The target is the Spag6 protein from Suessiales, or possibly one domain of it.

Target sequence: MCGNGSFCYVRQAYLQDFIRRWDLDDSVASQLRALNRAQLSEVMTCNIAQARNPSAMVKSRIRSVLARPSQAEFSAHQQTVEEYLARYNVDEAAQAEMRSAAPEVQLRVMEQELSNCRNPSAVLSSRIREISRGSR

Starting binder sequence: DEEESLSEEEIMEMAEIFMRMMFKIIQELAKKGDEESSEKAKRAHILAIQFFFADDDREFKKHWKEFMAFIQ

Backbone model:
């Protein structure tokens, strides 16, 4: 669950204080305790002091965070993209185009090898465009 | 010169001090309500998140020093 016992303990004490300070309801408190470190940090960063209904604001932030990949999953995806680009000798323009593509497009592009391509940069750019426009 | 490792007791004590002092400061700033006080309260809130989400002694000590500078 937590990696370092001391830091995990003080983080949980701070979370408990946050729940009490803003009088968050039990449902929201339970959801907060279930979040991982990165999700919890993002939710707690919200501007709760200006909320008319703190529980509603926190609940909305939890929904938003759960709808997105975790920070760890996002970082792992980015690393996979960089490894793919490094595996094939593509030019800077093709790399930039790949990095700018939506994650779903990146995943589909990476399903296809660029081995045995005369010009992997041109093939990569063509696939990105094809998938982006022809795929939904 | 500085200790390279913090004990569990030191971490817990520093965290207690931080929480008590920073909460009081944030409450006082929120009561004032002017723009400068509001911005300082936002900074204090962000600093608290950074401090309590530190994962090692280096980050923890860094944010502790920022805390000490903040309250002077």
């Amino acid at each position: 669950m937590c990696g370092n016992g001391s830091f995990c303990y003080v983080r949980q004490a701070y979370l408990q204080d946050f729940i009490r300070r803003w009088d968050l309801d039990d449902s929201v408190a339970s959801q907060l305790r279930a979040l991982n470190r990165a999700q919890l940090s993002e939710v707690m960063t919200c501007n709760i002091a200006q909320a008319r209904n703190p529980s509603a604001m926190v609940k909305s932030r939890i929904r938003s965070v759960l709808a997105r990949p975790s920070q760890a999953e996002f970082s792992a995806h980015q690393q996979t993209v960089e490894e793919y680009l490094a595996r094939y000798n593509v030019d800077e323009a093709a790399q930039a185009e790949m990095r700018s593509a939506a994650p779903e497009v990146q995943l589909r592009v990476m399903e296809q090898e660029l081995s045995n391509c005369r010009n992997p940069s041109a093939v990569l750019s063509s696939r990105i465009r094809e998938i982006s426009r022809g795929s939904r | 010169d500085e200790e390279e490792s913090l004990s569990e007791e030191e971490i817990m004590e520093m965290a207690e001090i931080f929480m008590r002092m920073m909460f009081k400061i944030i409450q006082e700033l929120a009561k004032k309500g002017d723009e400068e006080s509001s911005e300082k309260a936002k900074r204090a809130h962000i600093l608290a998140i950074q401090f309590f989400f530190a994962d090692d002694d280096r980050e923890f000590k860094k944010h502790w020093k920022e805390f000490m500078a903040f309250i002077q």

All structures here are computer models of the binder with its target, and every binding outcome is a prediction drawn from them, not a measurement.

## Variant 1: positions 52 and 56

Relative to the template (the best design so far, here the starting minibinder), Phe52→His with Asp56→Thr is predicted to bind worse. Phe52, on the binder's second helix, lies against the target's Val10 and Tyr14, while Asp56, in the following loop, only grazes the target's Phe7. The variant has no reliable modelled pose. Histidine keeps a ring but is smaller and more polar, so it may cover this nonpolar patch poorly.

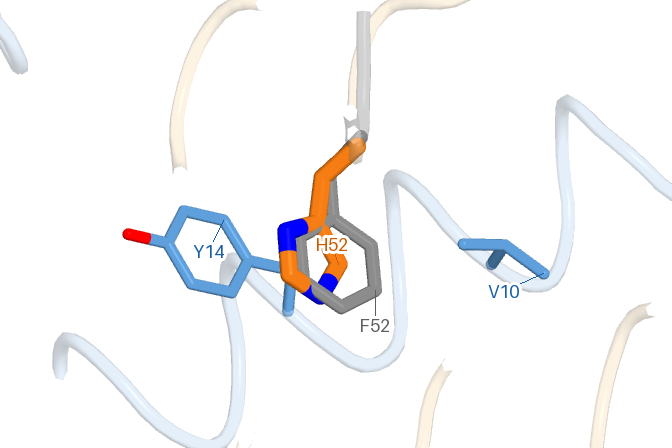
Phe52→His beside the target's Val10 and Tyr14, with the old side chain in gray, the new one in orange and target residues in blue. Dashes in these pictures mark polar contacts in a single prediction; the text counts only contacts that most of the models share.

## Variant 2: positions 8 and 60

The Glu8→Phe, Phe60→Gly variant is predicted to lose much of its affinity. Glu8, on the first helix, hardly reaches the target's Ser6, whereas Phe60, on the third, rests on the target's Phe7. No dependable complex emerges. Glycine removes that aromatic contact and tends to destabilise helices, making it the likelier culprit.

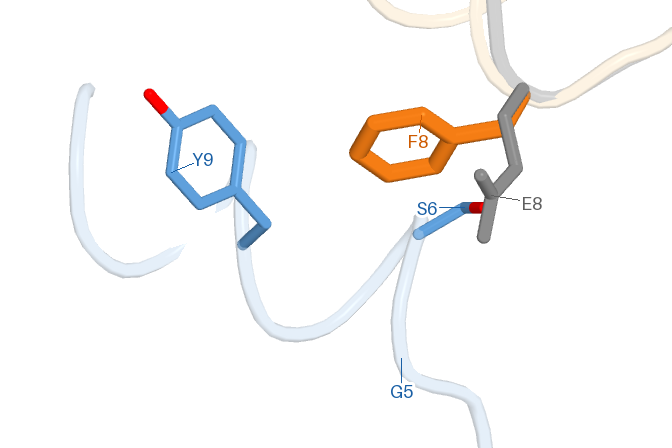
Glu8→Phe near the target's Gly5, Ser6 and Tyr9, with the variant laid onto the template's pose.

## Variant 3: positions 53 and 57

With Phe53→Glu and Asp57→Met, interaction with the target is predicted to be strongly disfavoured. Phe53 sits among the target's Arg11, Arg37, Leu40, Ser41 and Met44; Asp57 just brushes the target's Phe7. The variant's placement is uncertain. Glutamate might seem a good partner for arginines, but their long stems join leucine and methionine in a largely nonpolar pocket, where burying a charge is probably costly.

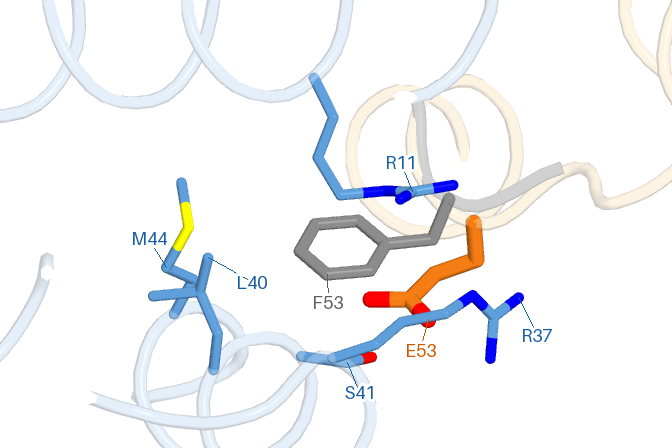
Phe53→Glu among the target's Arg11, Arg37, Leu40, Ser41 and Met44, with the variant laid onto the template's pose.

## Variant 4: positions 12 and 55

Compared with the template, Met12→Ile with Asp55→Glu is predicted to bind better. Ile12 touches the target's Tyr9 as methionine did. In the loop, Asp55 forms salt bridges with the target's Arg11 and Arg37, but the longer Glu55 pairs only with Arg37. The backbone of binder residues 52 and 54 also loses its hydrogen bonds to that Arg11. The contacts therefore do not explain the gain. Both swaps enter the template.

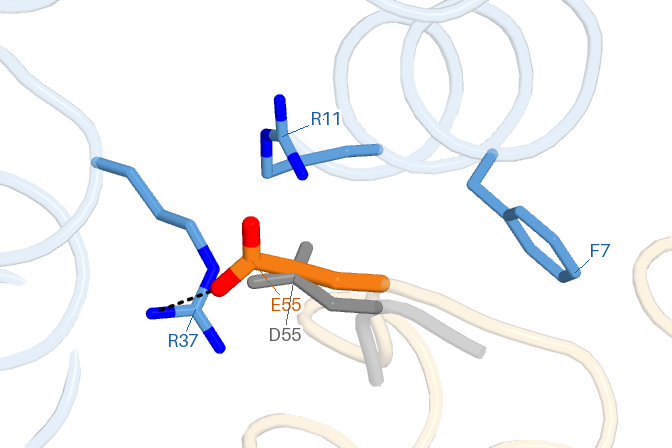
Asp55→Glu with the target's Phe7, Arg11 and Arg37.

## Variant 5: positions 42, 45 and 49

The Lys42→His, His45→Gln, Ile49→Thr variant is predicted to gain affinity. All three lie on the second helix. Lys42 scarcely meets the target's Asn47, whereas His42 leans on it and hydrogen-bonds to the backbone of the target's Thr45. Gln45 keeps histidine's bond to the backbone of the target's Met44 and adds one to the target's Tyr14. Thr49 retains isoleucine's packing on that methionine, extends it to the target's Ser41 and Thr45, and bonds to the same partners as Gln45.

Elsewhere, the binder's Ile26, Ser38 and Phe53 now touch the target's Trp22, Gln50 and Tyr14, respectively. A tyrosine hydroxyl and exposed backbone both welcome polar partners, which plausibly explains the gain. All three swaps are kept.

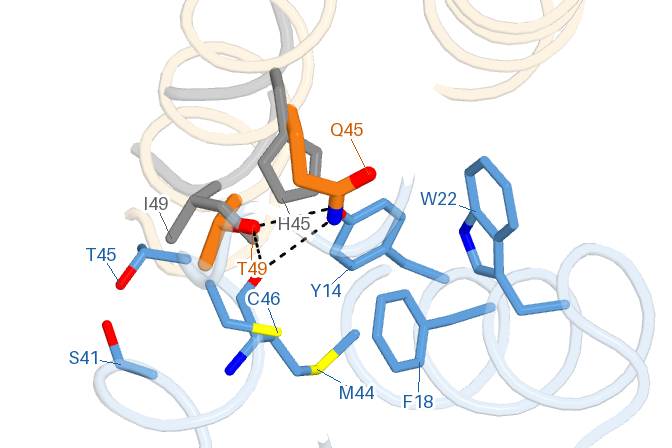
His45→Gln and Ile49→Thr with the target's Tyr14, Phe18, Trp22, Ser41, Met44, Thr45 and Cys46.

## Variant 6: positions 12 and 53

Under Ile12→Asp and Phe53→Ile, binding is expected to be heavily disfavoured. The model cannot place this binder with confidence. Aspartate puts a charge where Ile12 meets the ring of the target's Tyr9. Isoleucine at 53 stays nonpolar, but is shorter than phenylalanine and may underfill the pocket. Either change could be responsible.

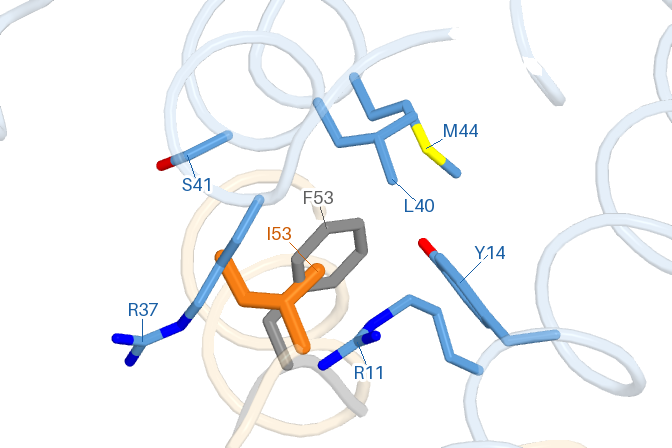
Phe53→Ile among the target's Arg11, Tyr14, Arg37, Leu40, Ser41 and Met44.

## Variant 7: positions 41 and 48

Relative to the template, Ala41→Tyr with Ala48→Asn is expected to bind far worse. On the second helix, Ala41 has no steady partner, while Ala48 lies against the target's Tyr14. No trustworthy pose remains. Both swaps enlarge a small residue, and asparagine may be too large or too polar for the space beside that ring.

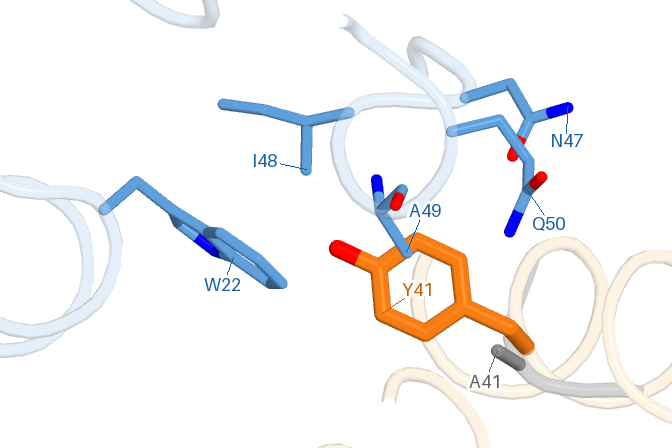
Ala41→Tyr near the target's Trp22, Asn47, Ile48, Ala49 and Gln50, with the variant laid onto the template's pose.

## Variant 8: positions 11, 46 and 53

The Ile11→Phe, Ile46→Val, Phe53→Met variant shows a large predicted loss of affinity. Phe11, on the first helix, keeps isoleucine's contacts with the target's Ser6 and Phe7 and also reaches its Val10. Val46 still touches the target's Thr45. Met53 stays in the pocket but loses the target's Tyr14 and Met44, suggesting that a flexible chain cannot replace the broad ring.

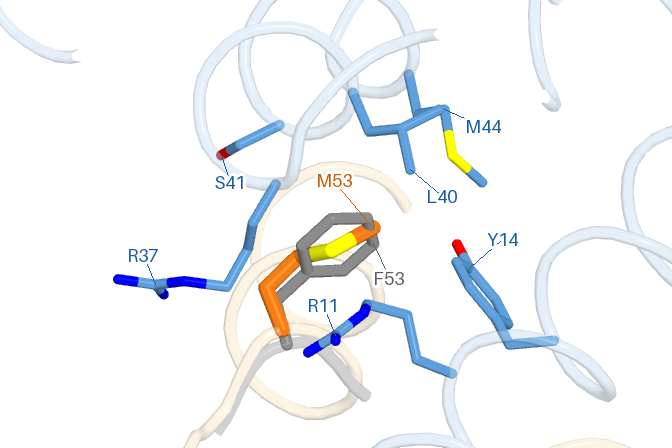
Phe53→Met among the target's Arg11, Tyr14, Arg37, Leu40, Ser41 and Met44.

## Variant 9: positions 11 and 19

With Ile11→Pro and Met19→Lys, the modelled interaction is strongly disfavoured. Along the first helix, Ile11 covers the target's Ser6 and Phe7, and Met19 its Ala13 and Asp17. The variant finds no convincing pose. Proline lacks the backbone NH that a helix needs, and lysine adds charge at a packing position, so both are suspect.

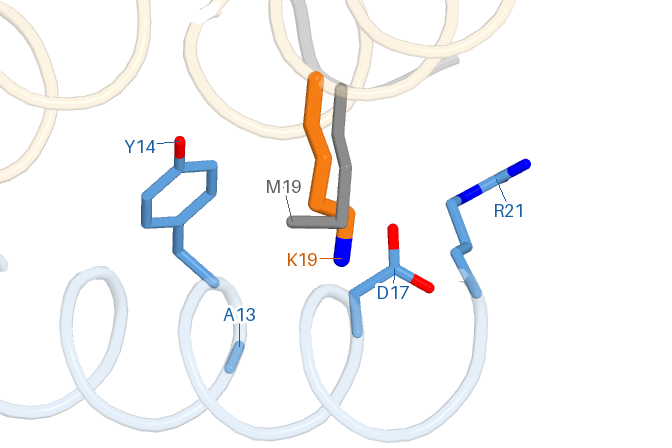
Met19→Lys near the target's Ala13, Tyr14, Asp17 and Arg21.

## Variant 10: positions 11, 15 and 53

Against the template, the combination of Ile11→His, Ala15→Gly and Phe53→Trp is predicted to bind much more weakly. Its position on the target is unresolved. Histidine makes position 11 more polar, glycine removes the methyl group that Ala15 sets against the target's Val10, and tryptophan may overfill the Phe53 pocket. Their effects cannot be separated.

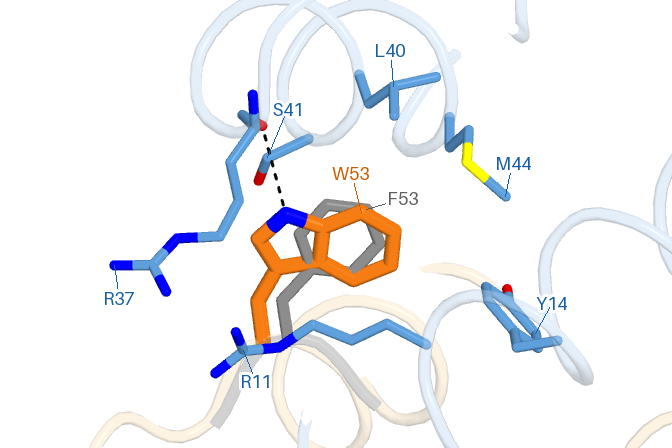
Phe53→Trp among the target's Arg11, Tyr14, Arg37, Leu40, Ser41 and Met44.

## Variant 11: positions 45 and 55

The Gln45→Ser, Glu55→Tyr variant is expected to lose a great deal of affinity. The short Ser45 gives up glutamine's bonds to the target's Tyr14 and Met44, and only skims its Cys46. The binder's His42 loses its bond to the target backbone too. Tyr55 hydrogen-bonds to the target's Arg37 and touches its Gln79, but cannot form a salt bridge. Reach at 45 and charge at 55 may both matter.

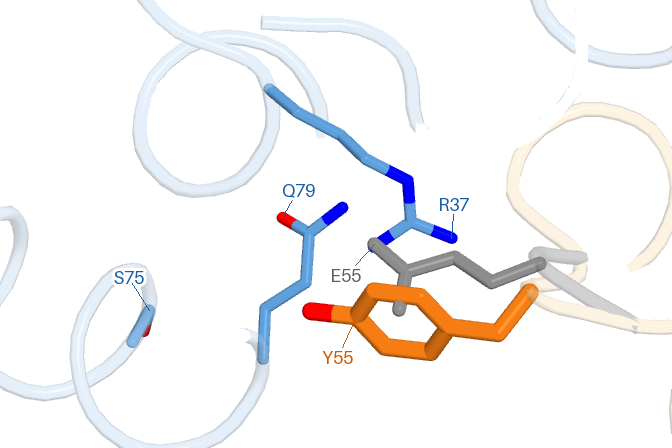
Glu55→Tyr with the target's Arg37, Ser75 and Gln79, with the template laid onto the variant's pose.

## Variant 12: positions 19, 30 and 52

Under Met19→Val, Ala30→Lys and Phe52→Leu, binding is predicted to be sharply disfavoured. No reliable complex is obtained. Ala30, on the first helix, is only marginally in contact with the target's Ala49, so the other swaps are more suspect. Valine shortens the reach toward the target's Ala13 and Asp17, and leucine removes the flat ring covering its Val10 and Tyr14.

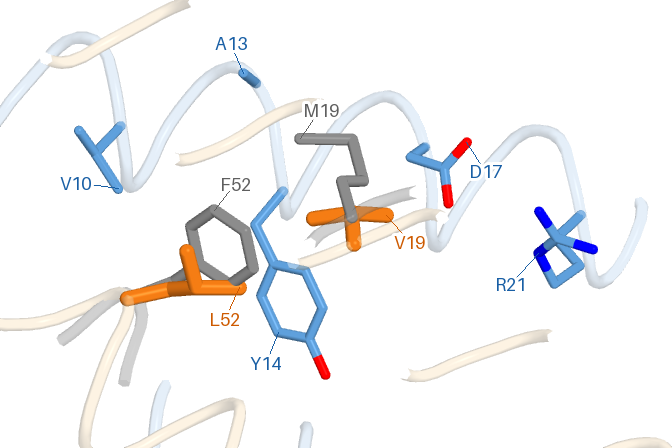
Phe52→Leu and Met19→Val with the target's Val10, Ala13, Tyr14, Asp17 and Arg21.

## Variant 13: positions 48 and 56

Relative to the template, Ala48→Lys with Asp56→Ile is predicted to bind far worse. The model settles on no clear pose. Asp56 is peripheral, but lysine puts a long, charged chain where only a methyl group meets the target's Tyr14. As with asparagine, crowding is a reasonable guess.

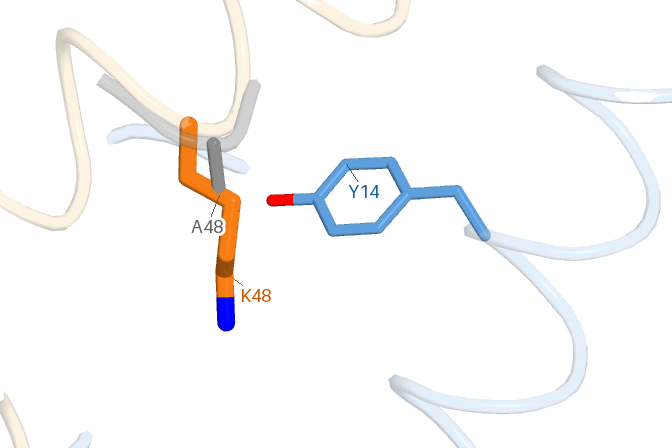
Ala48→Lys beside the target's Tyr14.

## Variant 14: positions 23 and 57

The Phe23→Trp, Asp57→Val variant gains predicted affinity. On the first helix, Trp23 keeps phenylalanine's contact with the target's Arg21 and extends to its Trp22. On the third, Val57 packs against the target's Phe7, which aspartate only brushed. The binder's Glu8 now meets the target's Ser6, and its Met22 and Thr49 pack against the target's Tyr14, though Thr49 loses its bond to the target backbone. Added nonpolar coverage at both ends of the interface plausibly outweighs that loss. Both swaps join the template.

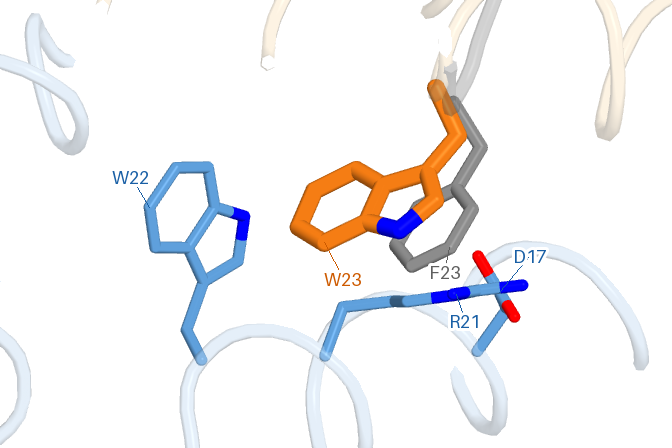
Phe23→Trp with the target's Asp17, Arg21 and Trp22.

## Variant 15: positions 19 and 53

With Met19→Arg and Phe53→Met, interaction with the target is predicted to be disfavoured. Met19 spans the target's Ala13, Tyr14 and Asp17, but Arg19 keeps only Tyr14. Met53 again loses the target's Tyr14 and Met44, and here its Ser41 as well. Thinner packing at both positions probably outweighs small gains by the binder's Gln45 and Thr49.

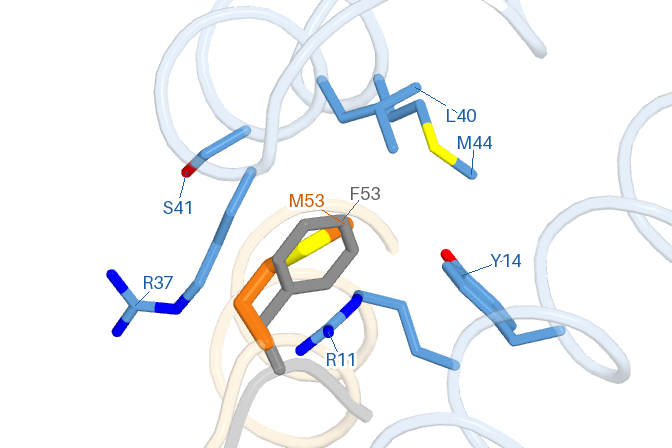
Phe53→Met among the target's Arg11, Tyr14, Arg37, Leu40, Ser41 and Met44.

## Variant 16: positions 46 and 48

Compared with the template, Ile46→Tyr with Ala48→Leu is expected to bind much worse. The partners are unchanged: the target's Thr45 for position 46 and its Tyr14 for 48. That tyrosine loses the binder's Met22 and meets its Trp23 instead. These contacts do not account for so large a drop. Still, even a nonpolar replacement for Ala48 accompanies a loss, which points to size as the common problem.

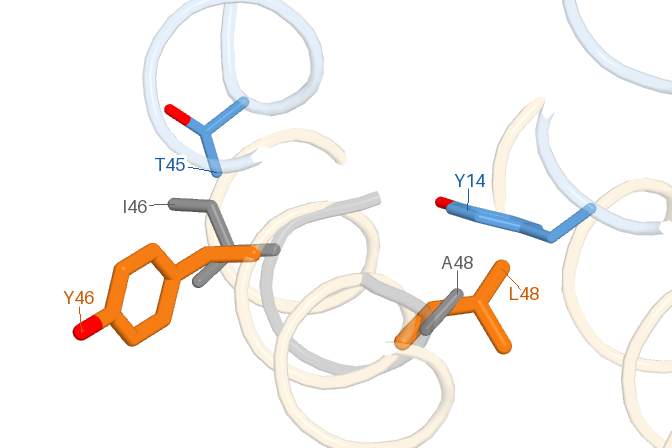
Ile46→Tyr and Ala48→Leu with the target's Tyr14 and Thr45.

## Variant 17: positions 19 and 32

The Met19→Arg, Lys32→Asp variant is predicted to lose affinity. Position 32 makes no lasting target contact in either form, so suspicion falls on Arg19. It forms a salt bridge with the target's Asp17 but leaves its Ala13 and Tyr14. The binder's Thr49 and Val57 also lose packing. An exposed salt bridge competes with water and may not repay the lost nonpolar contact.

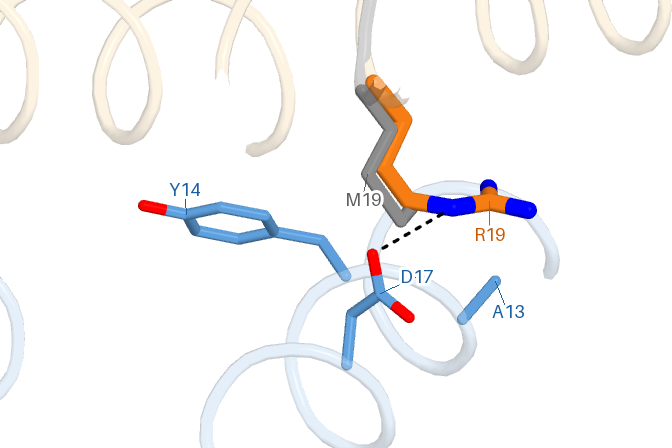
Met19→Arg with the target's Ala13, Tyr14 and Asp17.

## Variant 18: positions 38 and 56

Under Ser38→Leu and Asp56→Thr, predicted binding is essentially unaffected. On the second helix, Leu38 trades serine's hydrogen bond to the target's Gln50 for wider packing across its Ala49 and Gln50, apparently an even exchange. Thr56, like aspartate, only grazes the target's Phe7. Its tolerance here suggests that Phe52→His was the harmful swap in the first variant. The template is unchanged.

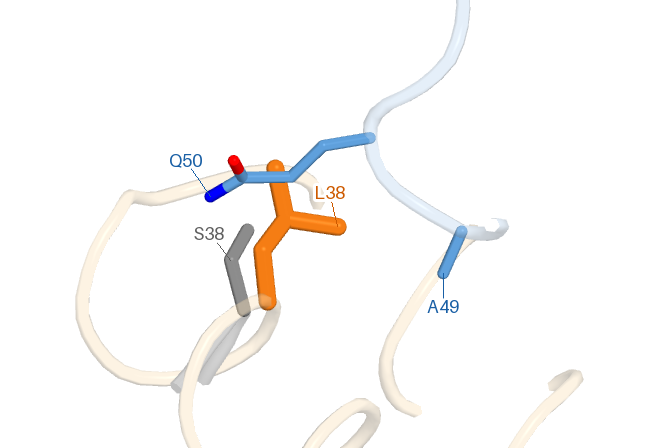
Ser38→Leu with the target's Ala49 and Gln50.

## Variant 19: positions 22 and 38

Relative to the template, Met22→Phe with Ser38→Leu is predicted to bind better. Leu38 again covers the target's Ala49 and Gln50. Phe22, on the first helix, touches the target's Tyr14 less than methionine did, but the binder's Thr49 gains a hydrogen bond from its own backbone to that tyrosine and recovers its bond to the backbone of the target's Met44. Since Leu38 brought no gain alongside Thr56, Phe22 may help indirectly, perhaps by adjusting how the helices sit, although it is never tested alone. Both swaps are kept.

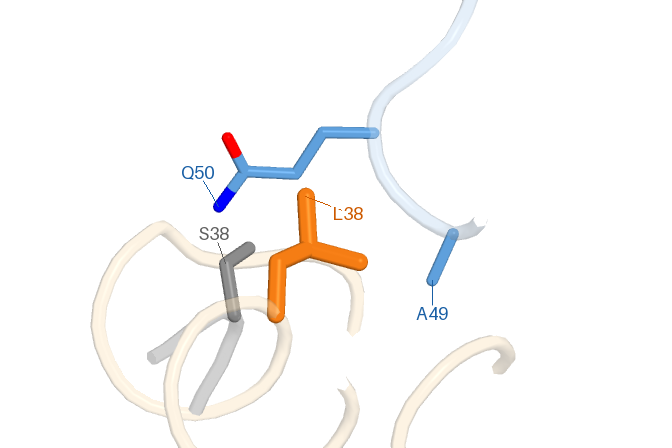
Ser38→Leu beside the target's Ala49 and Gln50.

## What the predictions favour

Variant 19 is the best design overall, with a confidently modelled interface and far better predicted binding than the start. It carries Met12→Ile, Met22→Phe, Phe23→Trp, Ser38→Leu, Lys42→His, His45→Gln, Ile49→Thr, Asp55→Glu and Asp57→Val.

Final binder sequence: DEEESLSEEEIIEMAEIFMRMFWKIIQELAKKGDEESLEKAHRAQILATQFFFAEDVREFKKHWKEFMAFIQ

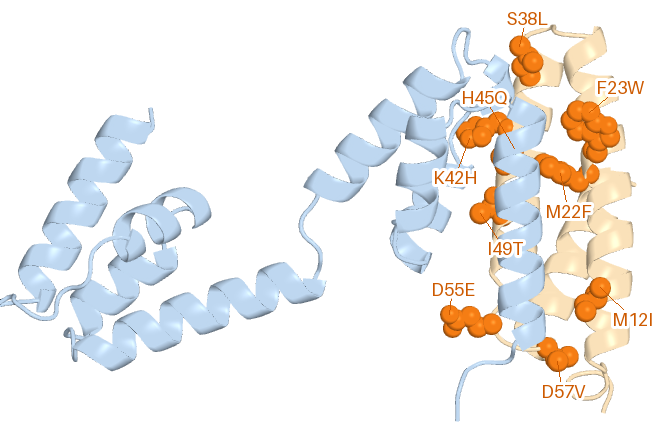
The whole final complex, with the target in pale blue, the binder in pale orange and side chains that differ from the start as orange spheres.

Because swaps always come in groups, preferences at single positions are inferences. The predictions favour an aromatic core on the binder: Phe53 in the pocket lined by the target's Arg11, Tyr14, Arg37, Leu40, Ser41 and Met44, and Phe52 over its Val10 and Tyr14. Beside these rings, binder positions 15 and 48 do best as alanine, and 19 as methionine.

Around the core, the models favour nonpolar cover, with the binder's Ile11, Val57 and Phe60 on the target's Phe7, Ile12 on its Tyr9, and Trp23 and Ile26 by its Arg21 and Trp22. Polar groups suit specific partners: the binder's His42, Gln45 and Thr49 serve the target's Tyr14 hydroxyl and the backbone at its Met44 and Thr45, while Glu55 pairs with the target's Arg37.

On the binder, the predictions argue against replacing either core phenylalanine, enlarging Ala48, shortening Gln45, or putting proline or glycine into the contacting helices. They also disfavour charge at packing positions such as 19 and 53, even when the target offers an opposite charge nearby.